The starting design was an antibody Fv that sat on its target, a protein adenylyltransferase (possibly one domain of it), almost entirely through the heavy chain.

Target: MEMNKNNFKFKKTEIGLIPEDWEVVKYIKVLKKLKPILEREFKVSKIGLFGSVVRNEQSQDSDIDIIVEFSEPIGLKFVELAEFLEKKLGRKVDLVSSKGISPYIKPYIEKEVIYI

Starting Fv: VH: EVQLVQSGAEVKKPGSSVKVSCKASGGTSRLYFLNWVRQAPGQGLEWMGGIVPVIGLINYAQKFQGRVTITADESTSTAYMELSSLRSEDTAVYFCARASITGDLPLEIWGQGTMVTVSS VL: QSVLTQPPSASGTPGLRVTISCSGSSSNIGGNDVNWYQHLPGTAPKLLIHSNNKRASGVPDRFSGSKSGTSASLAISGLQSEDEADYYCAAVDSSTASLVFGGGTKLTVL

The two are predicted to dock like this:
């Protein structure tokens, strides 16, 4: 009930001033810490969040939607990457490679993506 | 594997509306493009529109713009297509069909089809 | 009128080869990959070929696809009686931001 909150606490983050209770803020922080491992072990050159979590429309059971670019092909390690991210984020992850997305869908994802 | 199961056959009067459901079962990614394709008697396949729920994208074929509404309820893994102001030429089998958002959008998984008959 | 043009019918002899053509434009086949569907009336359509020339899972080797310019072709070698079906080409059309189908080809195996 909004009436019980006398004020909203805000935090300055890389994506601006947002309420500290937005779930996406914690995923951004985790992914930033993981970036060296993602680059070294999985050849990730770019990683972003999209979907309901970046719009703050997620439910308790929502998956985290993640788009990645790779510096070189990783083959079957793509599945290992998804599982690694699920363990670290504590939620099921839907992972997609940026190169693989249909060019007719990709611009709509790019409009909302938050890159780490 | 993903399966798409559609609602049962419908008989409708001209001027009314029909709403067909398409429920996905099996472990699935939420990164898909769900499409509606129909086939009238003696005719070919006709794309009506589709939805990418993860980003809220909805596209309609121009022919159906204004009469068709496509929605998805991710909590029940169910998509819907509603066609309003029905005419006899809307008598057709209506399929839902699913592509990954990757590649050139091949429709890999199809529902069983829903016959809609419009008659007075 | 379908956006992609296919012959309305084709026929072939068991054991021989048949091809089905699909003609489009620069806004669809010219710039986008072609998919092919097999449709037995009374059932759901089935993906045969995606990415111009790649067989979908479980599709026999006798099915093949190709693309040149604004045209595509489905070939069926070693033709069998169960190949008698309707066949549709499809692609994204960039100018209308839609999926488009050919008018379909009814294949008869004689």
């Amino acid at each position: 009930m909004e009436m019980n909150k006398n004020n909203f606490k805000f935090k300055k983050t890389e994506i601006g001033l947002i309420p500290e209770d937005w779930e996406v803020v914690k995923y951004i922080k985790v992914l930033k810490k993981l970036k060296p491992i993602l680059e070294r072990e999985f050849k990730v050159s770019k990683i972003g969040l999209f979907g309901s979590v970046v719009r703050n429309e997620q439910s308790q059971d929502s998956d985290i939607d993640i788009i990645v670019e790779f510096s070189e092909p990783i083959g079957l390690k793509f599945v290992e990457l998804a599982e690694f991210l699920e363990k670290k984020l504590g939620r099921k992850v839907d992972l997609v490679s940026s190169k693989g997305i249909s060019p007719y869908i990709k611009p709509y994802i790019e409009k909302e993506v938050i890159y780490i | 594997e993903v399966q798409l199961v559609q609602s049962g056959a419908e008989v409708k009067k001209p001027g009314s509306s029909v709403k067909v459901s398409c429920k996905a079962s099996g472990g699935t990614s939420r990164l898909y493009f769900l499409n509606w394709v129909r086939q009238a008697p003696g005719q070919g396949l006709e794309w009506m529109g589709g939805i990418v729920p993860v980003i809220g994208l909805i596209n309609y074929a121009q022919k159906f713009q204004g009469r068709v509404t496509i929605t998805a309820d991710e909590s029940t893994s169910t998509a819907y297509m509603e066609l309003s102001s029905l005419r006899s030429e809307d008598t057709a089998v209506y399929f839902c069909a699913r592509a990954s958002i990757t590649g050139d959008l091949p429709l890999e998984i199809w529902g069983q089809g829903t016959m809609v008959t419009v008659s007075s | 009128q379908s956006v992609l043009t296919q012959p309305p019918s084709a026929s072939g002899t068991p054991g021989l080869r048949v091809t089905i053509s699909c003609s489009g434009s620069s806004s669809n086949i010219g710039g986008n990959d072609v998919n092919w569907y097999q449709h037995l009336p009374g059932t759901a359509p089935k993906l045969l070929i995606h990415s111009n020339n790649k067989r979908a899972s479980g599709v026999p080797d006798r099915f093949s696809g190709s693309k040149s310019g604004t045209s595509a072709s489905l070939a069926i070698s070693g033709l069998q009686s169960e190949d008698e079906a309707d066949y549709y080409c499809a692609a994204v059309d960039s100018s209308t931001a839609s999926l488009v189908f050919g008018g379909g080809t009814k294949l008869t195996v004689l």

Numbering is sequential along each chain. In CDR-H1, heavy Arg30 formed salt bridges with target Asp63, Asp65 and Asp94. CDR-H2 lay against a largely hydrophobic patch made of target Phe50, Ile105, Tyr108 and Ile109, while CDR-H3 paired its backbone with target Gly100 and Ser102. Light Val92 rested on target Tyr104. All structures and rankings here came from computational prediction, not from experiments.

## Variant 1: heavy N59K

Heavy Asn59, in CDR-H2, had no consistent contact with the target. With lysine there, the design ranked higher, and the edit was kept. The new side chain lay against target Tyr108 and hydrogen-bonded to it, so its extra length probably closed a gap that asparagine could not span.

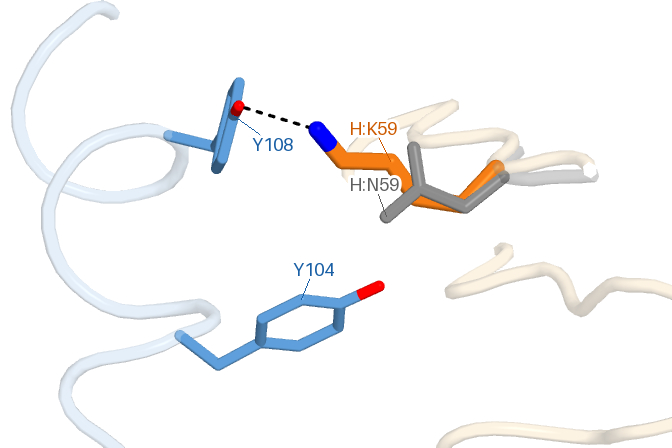
Heavy N59K near target Tyr104 and Tyr108, with the old side chain gray, the new one orange and target residues blue. The close-ups each come from a single predicted structure, whose polar contacts are dashed; the text goes by what most predictions agree on, which may be fewer bonds.

## Variant 2: heavy G56R

Heavy Gly56 made no lasting contact. Arginine ranked higher than the best design so far and was carried forward. It leaned on target Arg55 and formed a salt bridge with target Glu57. Gaining a side chain here apparently outweighed bringing two positive charges together.

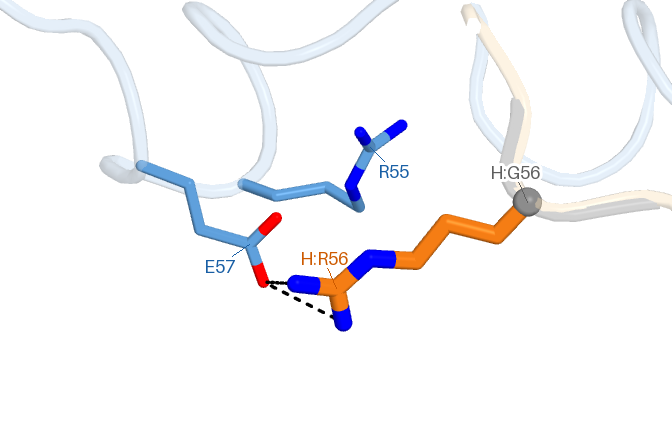
Heavy G56R with target Arg55 and Glu57.

## Variant 3: light A97G

Light Ala97 hydrogen-bonded to target Tyr104 through its backbone. Removing its methyl group left the ranking about the same, and alanine stayed. Glycine made the same bond, which suggests that the side chain contributed little.

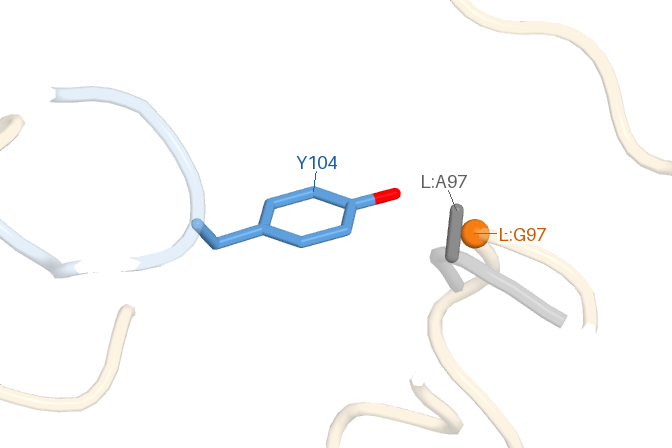
Light A97G beside target Tyr104.

## Variant 4: heavy R56K

Heavy Arg56 lay against target Arg55 and paired with target Glu57. The lysine variant ranked about level and was not adopted. Both contacts survived, so the two long, positive side chains seemed interchangeable here.

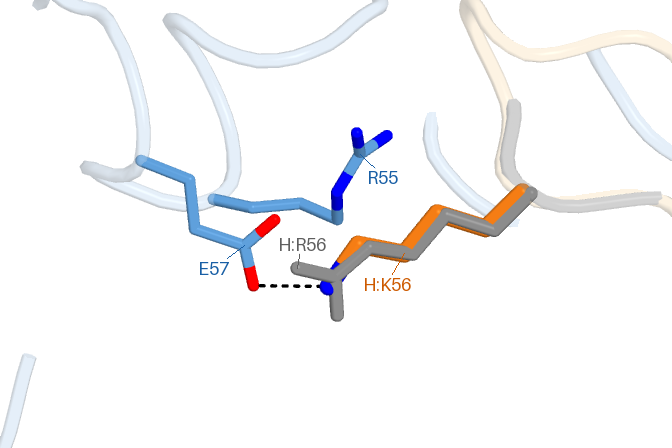
Heavy R56K with target Arg55 and Glu57.

## Variant 5: heavy I55G/R56H/L57W

Heavy Ile55 nestled among target Phe50, Tyr108, Ile109 and Glu112. Next to it, heavy Arg56 met target Arg55 and Glu57, and heavy Leu57 touched target Tyr108. Replacing all three ranked far lower, and the set was dropped.

The Fv could no longer be placed reliably on the target. Losing isoleucine's hydrophobic bulk is a plausible cause, but its effect could not be separated from those of the histidine and the large tryptophan.

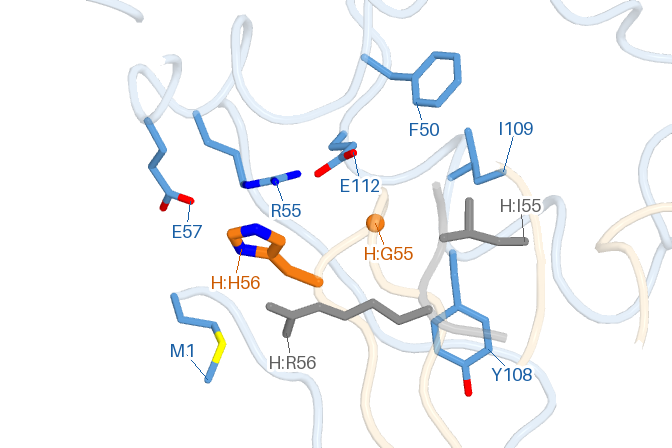
Heavy I55G/R56H with target residues including Phe50, Arg55, Glu57, Tyr108, Ile109 and Glu112.

## Variant 6: heavy V52A/V54P/T102D

Heavy Val52 touched target Ile105, and heavy Thr102 touched target Gly100. Heavy Val54 sat against target Phe50 and Asp65, with a backbone hydrogen bond to target Arg55. This combination ranked far lower and was discarded.

Alanine lost its contact, proline kept only the backbone bond, and aspartate merely grazed target residues 100 to 102. CDR-H1 loosened too: heavy Arg30 lost its backbone bond to target Asp94, and heavy Leu31 came away from target Asp94 and Val96. Together, the edits may have disturbed how the whole heavy chain sat.

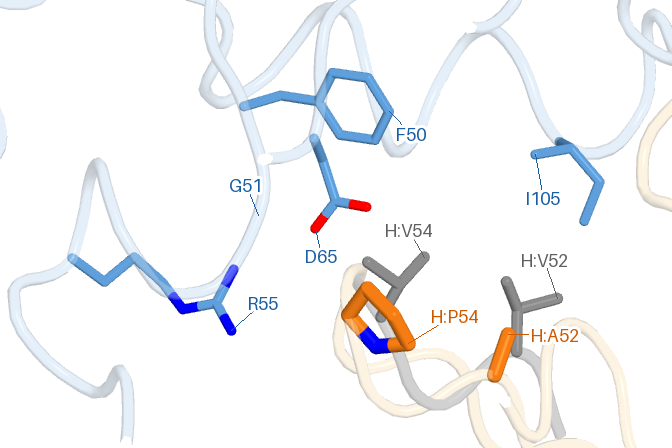
Heavy V52A/V54P with target Phe50, Gly51, Arg55, Asp65 and Ile105.

## Variant 7: heavy L31Q/P106R and light L99I

Heavy Leu31 lay against target Phe50, Asp65, Asp94 and Val96, whereas heavy Pro106 and light Leu99 had no regular partner on the target. The variant ranked higher, and all three edits joined the best design so far.

Heavy Gln31 hydrogen-bonded to target Asp65 and the backbone of target Asp94, while staying against target Asp94 and Val96. An amide plausibly suited this acidic surface better than a hydrocarbon did. The other two positions still made no stable contact, but they may have influenced loop shape, so glutamine cannot take sole credit.

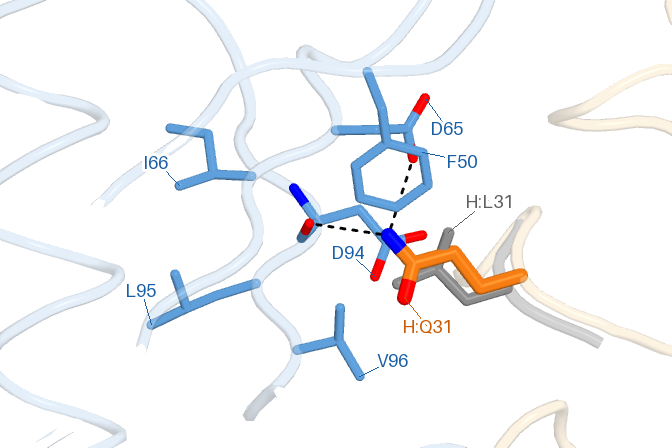
Heavy L31Q among target Phe50, Asp65, Asp94 and Val96.

## Variant 8: heavy G103L

Heavy Gly103 shared a backbone hydrogen bond with target Gly100. Leucine ranked lower, so glycine remained. The bond persisted and leucine added packing against the same residue, so the contacts did not explain the drop. The loop may have needed glycine's conformational freedom.

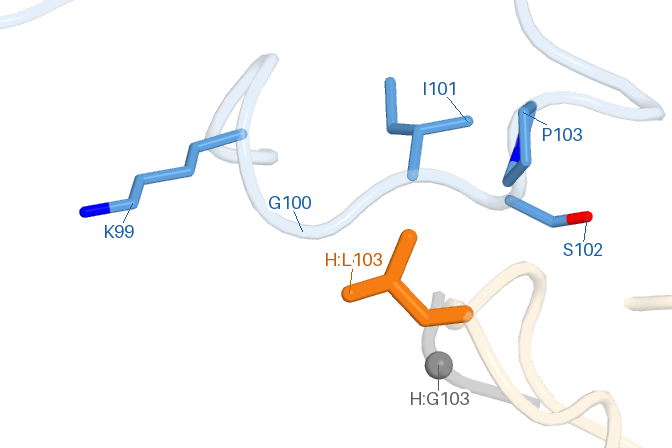
Heavy G103L alongside target Lys99 through Pro103.

## Variant 9: heavy T102D

Heavy Thr102, which rested on target Gly100, was now changed on its own. The result ranked lower and was set aside. Aspartate kept that contact, leaving no obvious structural explanation, although partly shielding a charge from water could have been costly. The drop was smaller than in variant 6, suggesting that the valine edits had added to that loss.

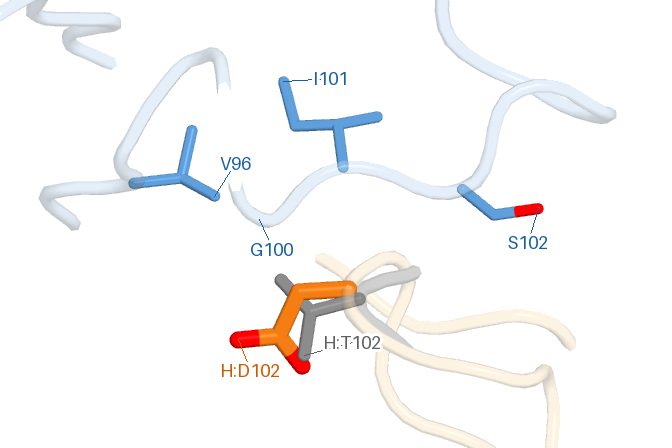
Heavy T102D with target Val96, Gly100, Ile101 and Ser102.

## Variant 10: heavy R56V

Valine replaced heavy Arg56, the partner of target Arg55 and Glu57. The ranking hardly moved, and arginine was retained.

Valine only brushed target Arg55, and the salt bridge was gone. Heavy Gln31 gained contact with target Phe50, while heavy Lys59 stopped packing against target Tyr108 and heavy Arg30 lost its backbone bond to target Asp94. The salt bridge thus looked dispensable. The gain in variant 2 may have come from replacing a flexible glycine.

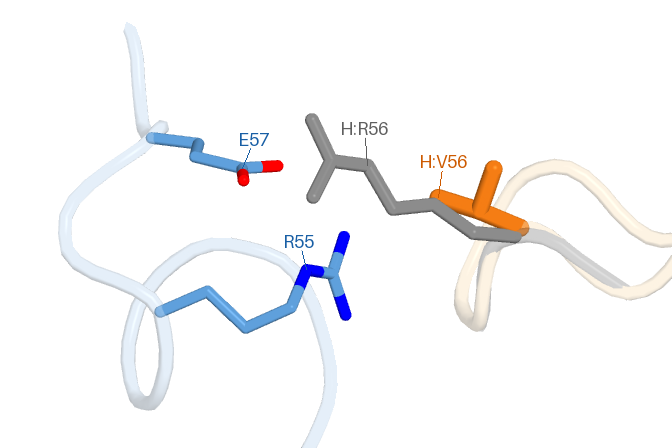
Heavy R56V with target Arg55 and Glu57.

## Variant 11: heavy S29N

Heavy Ser29 hydrogen-bonded to target Asp94. Asparagine ranked much the same and was not kept. That bond disappeared, as did the one from the heavy Arg30 backbone, so neither seemed essential.

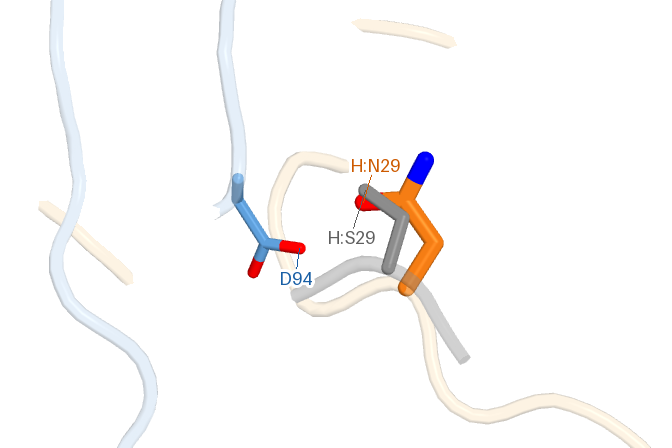
Heavy S29N near target Asp94.

## Variant 12: heavy F33M

Heavy Phe33 only skimmed target Ile105. Methionine made no clear difference to the ranking, and phenylalanine stayed. The new side chain reached target Tyr104, but heavy Val52 lost contact with target Ile105. Heavy Arg30 also gave up its backbone bond to target Asp94 and approached the like-charged target Arg55. Gains and losses may have cancelled.

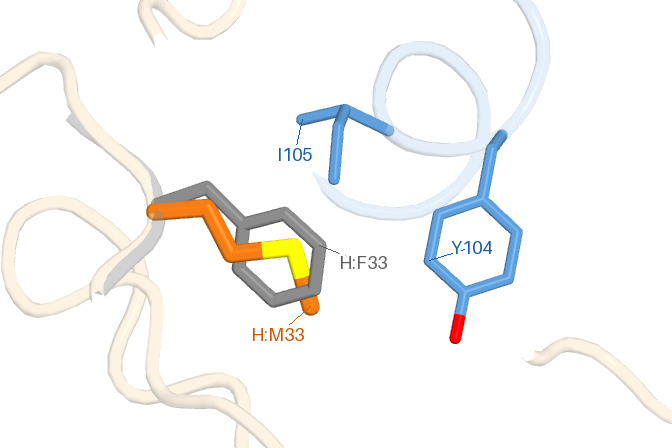
Heavy F33M with target Tyr104 and Ile105.

## Variant 13: light N32F

Light Asn32 had no persistent contact with the target. Phenylalanine ranked on a par with it and was not carried forward. The ring just grazed target Pro103, while heavy Val52 slipped off target Ile105. The added bulk probably sat too far out to help.

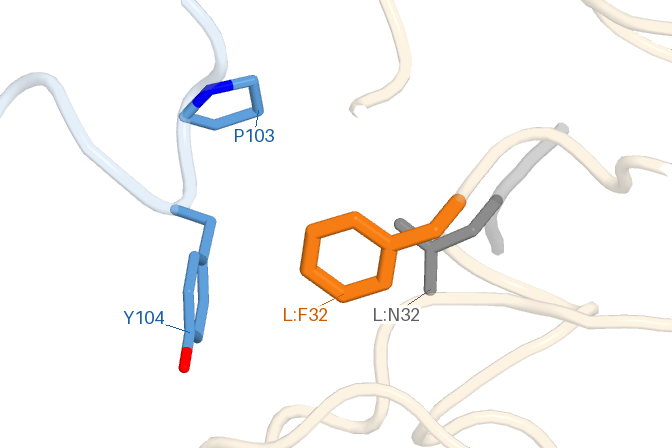
Light N32F near target Pro103 and Tyr104.

## Variant 14: heavy V52L

Heavy Val52 sat against target Ile105. With leucine the design ranked lower, so valine was kept. The contact itself remained and offered no explanation. A longer, differently branched side chain may have crowded the base of CDR-H2.

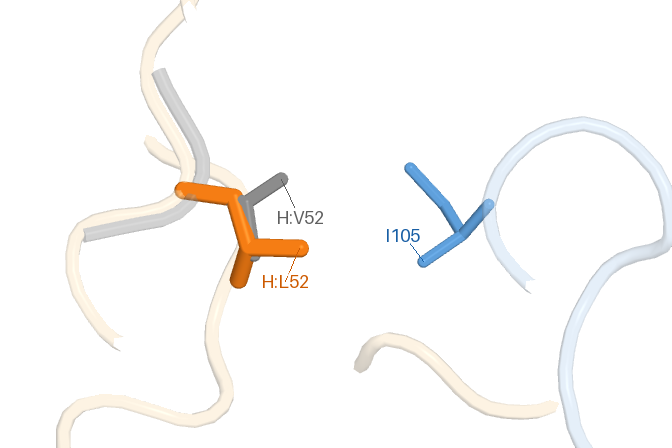
Heavy V52L beside target Ile105.

## Variant 15: light S94L

Light Ser94 did not reliably reach the target. The ranking was essentially unchanged with leucine, and serine stayed. Leucine did settle against target Tyr104, but more packing on that ring apparently added little.

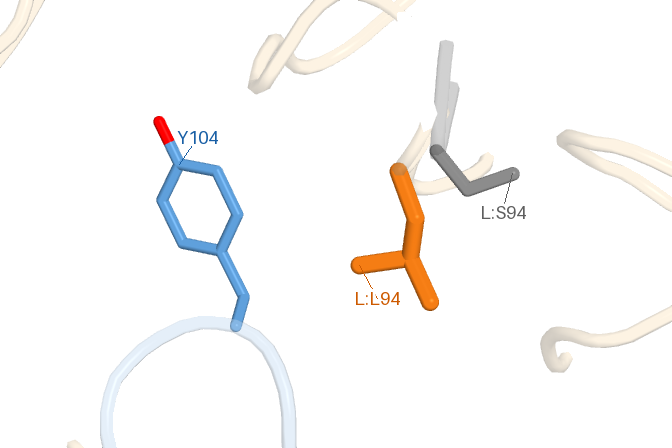
Light S94L beside target Tyr104.

## The final design and what the predictions favored

The best design overall was variant 7, carrying heavy L31Q/G56R/N59K/P106R and light L99I. It ranked far higher than the start, and its interface was predicted with confidence, even though the initial salt bridges from heavy Arg30 were absent.

Final Fv: VH: EVQLVQSGAEVKKPGSSVKVSCKASGGTSRQYFLNWVRQAPGQGLEWMGGIVPVIRLIKYAQKFQGRVTITADESTSTAYMELSSLRSEDTAVYFCARASITGDLRLEIWGQGTMVTVSS VL: QSVLTQPPSASGTPGLRVTISCSGSSSNIGGNDVNWYQHLPGTAPKLLIHSNNKRASGVPDRFSGSKSGTSASLAISGLQSEDEADYYCAAVDSSTASIVFGGGTKLTVL

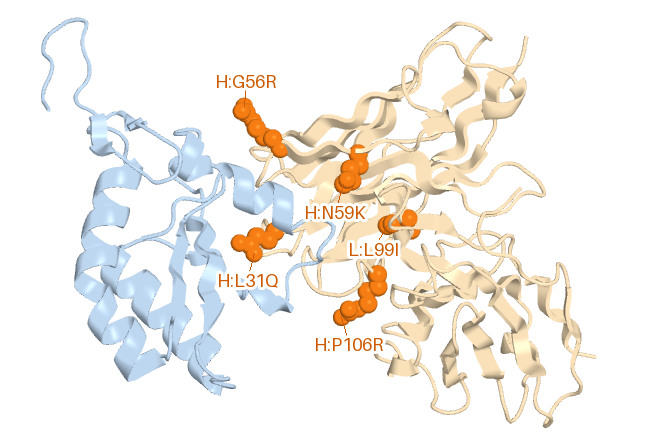
The final complex, with the target pale blue, the binder pale orange and side chains that differ from the start as orange spheres.

The predictions favored a hydrophobic CDR-H2, with heavy Val52, Val54, Ile55 and Leu57 covering target Phe50, Ile105, Tyr108 and Ile109. Around that core, they favored polar side chains long enough to both pack and hydrogen-bond: heavy Lys59 at target Tyr108 and, though it was tested only in combination, heavy Gln31 at target Asp65 and Asp94. At heavy position 56, arginine ranked above glycine, and lysine or valine served about as well as arginine.

In CDR-H3, the preferred arrangement was backbone pairing with target Gly100 and Ser102, with a neutral threonine at heavy 102 and glycine at heavy 103. The changes to avoid were aspartate at heavy 102, leucine at heavy 52 or 103, and combined edits that stripped side chains from the CDR-H2 core. Extra contact around target Pro103 and Tyr104 was tolerated but brought no predicted gain.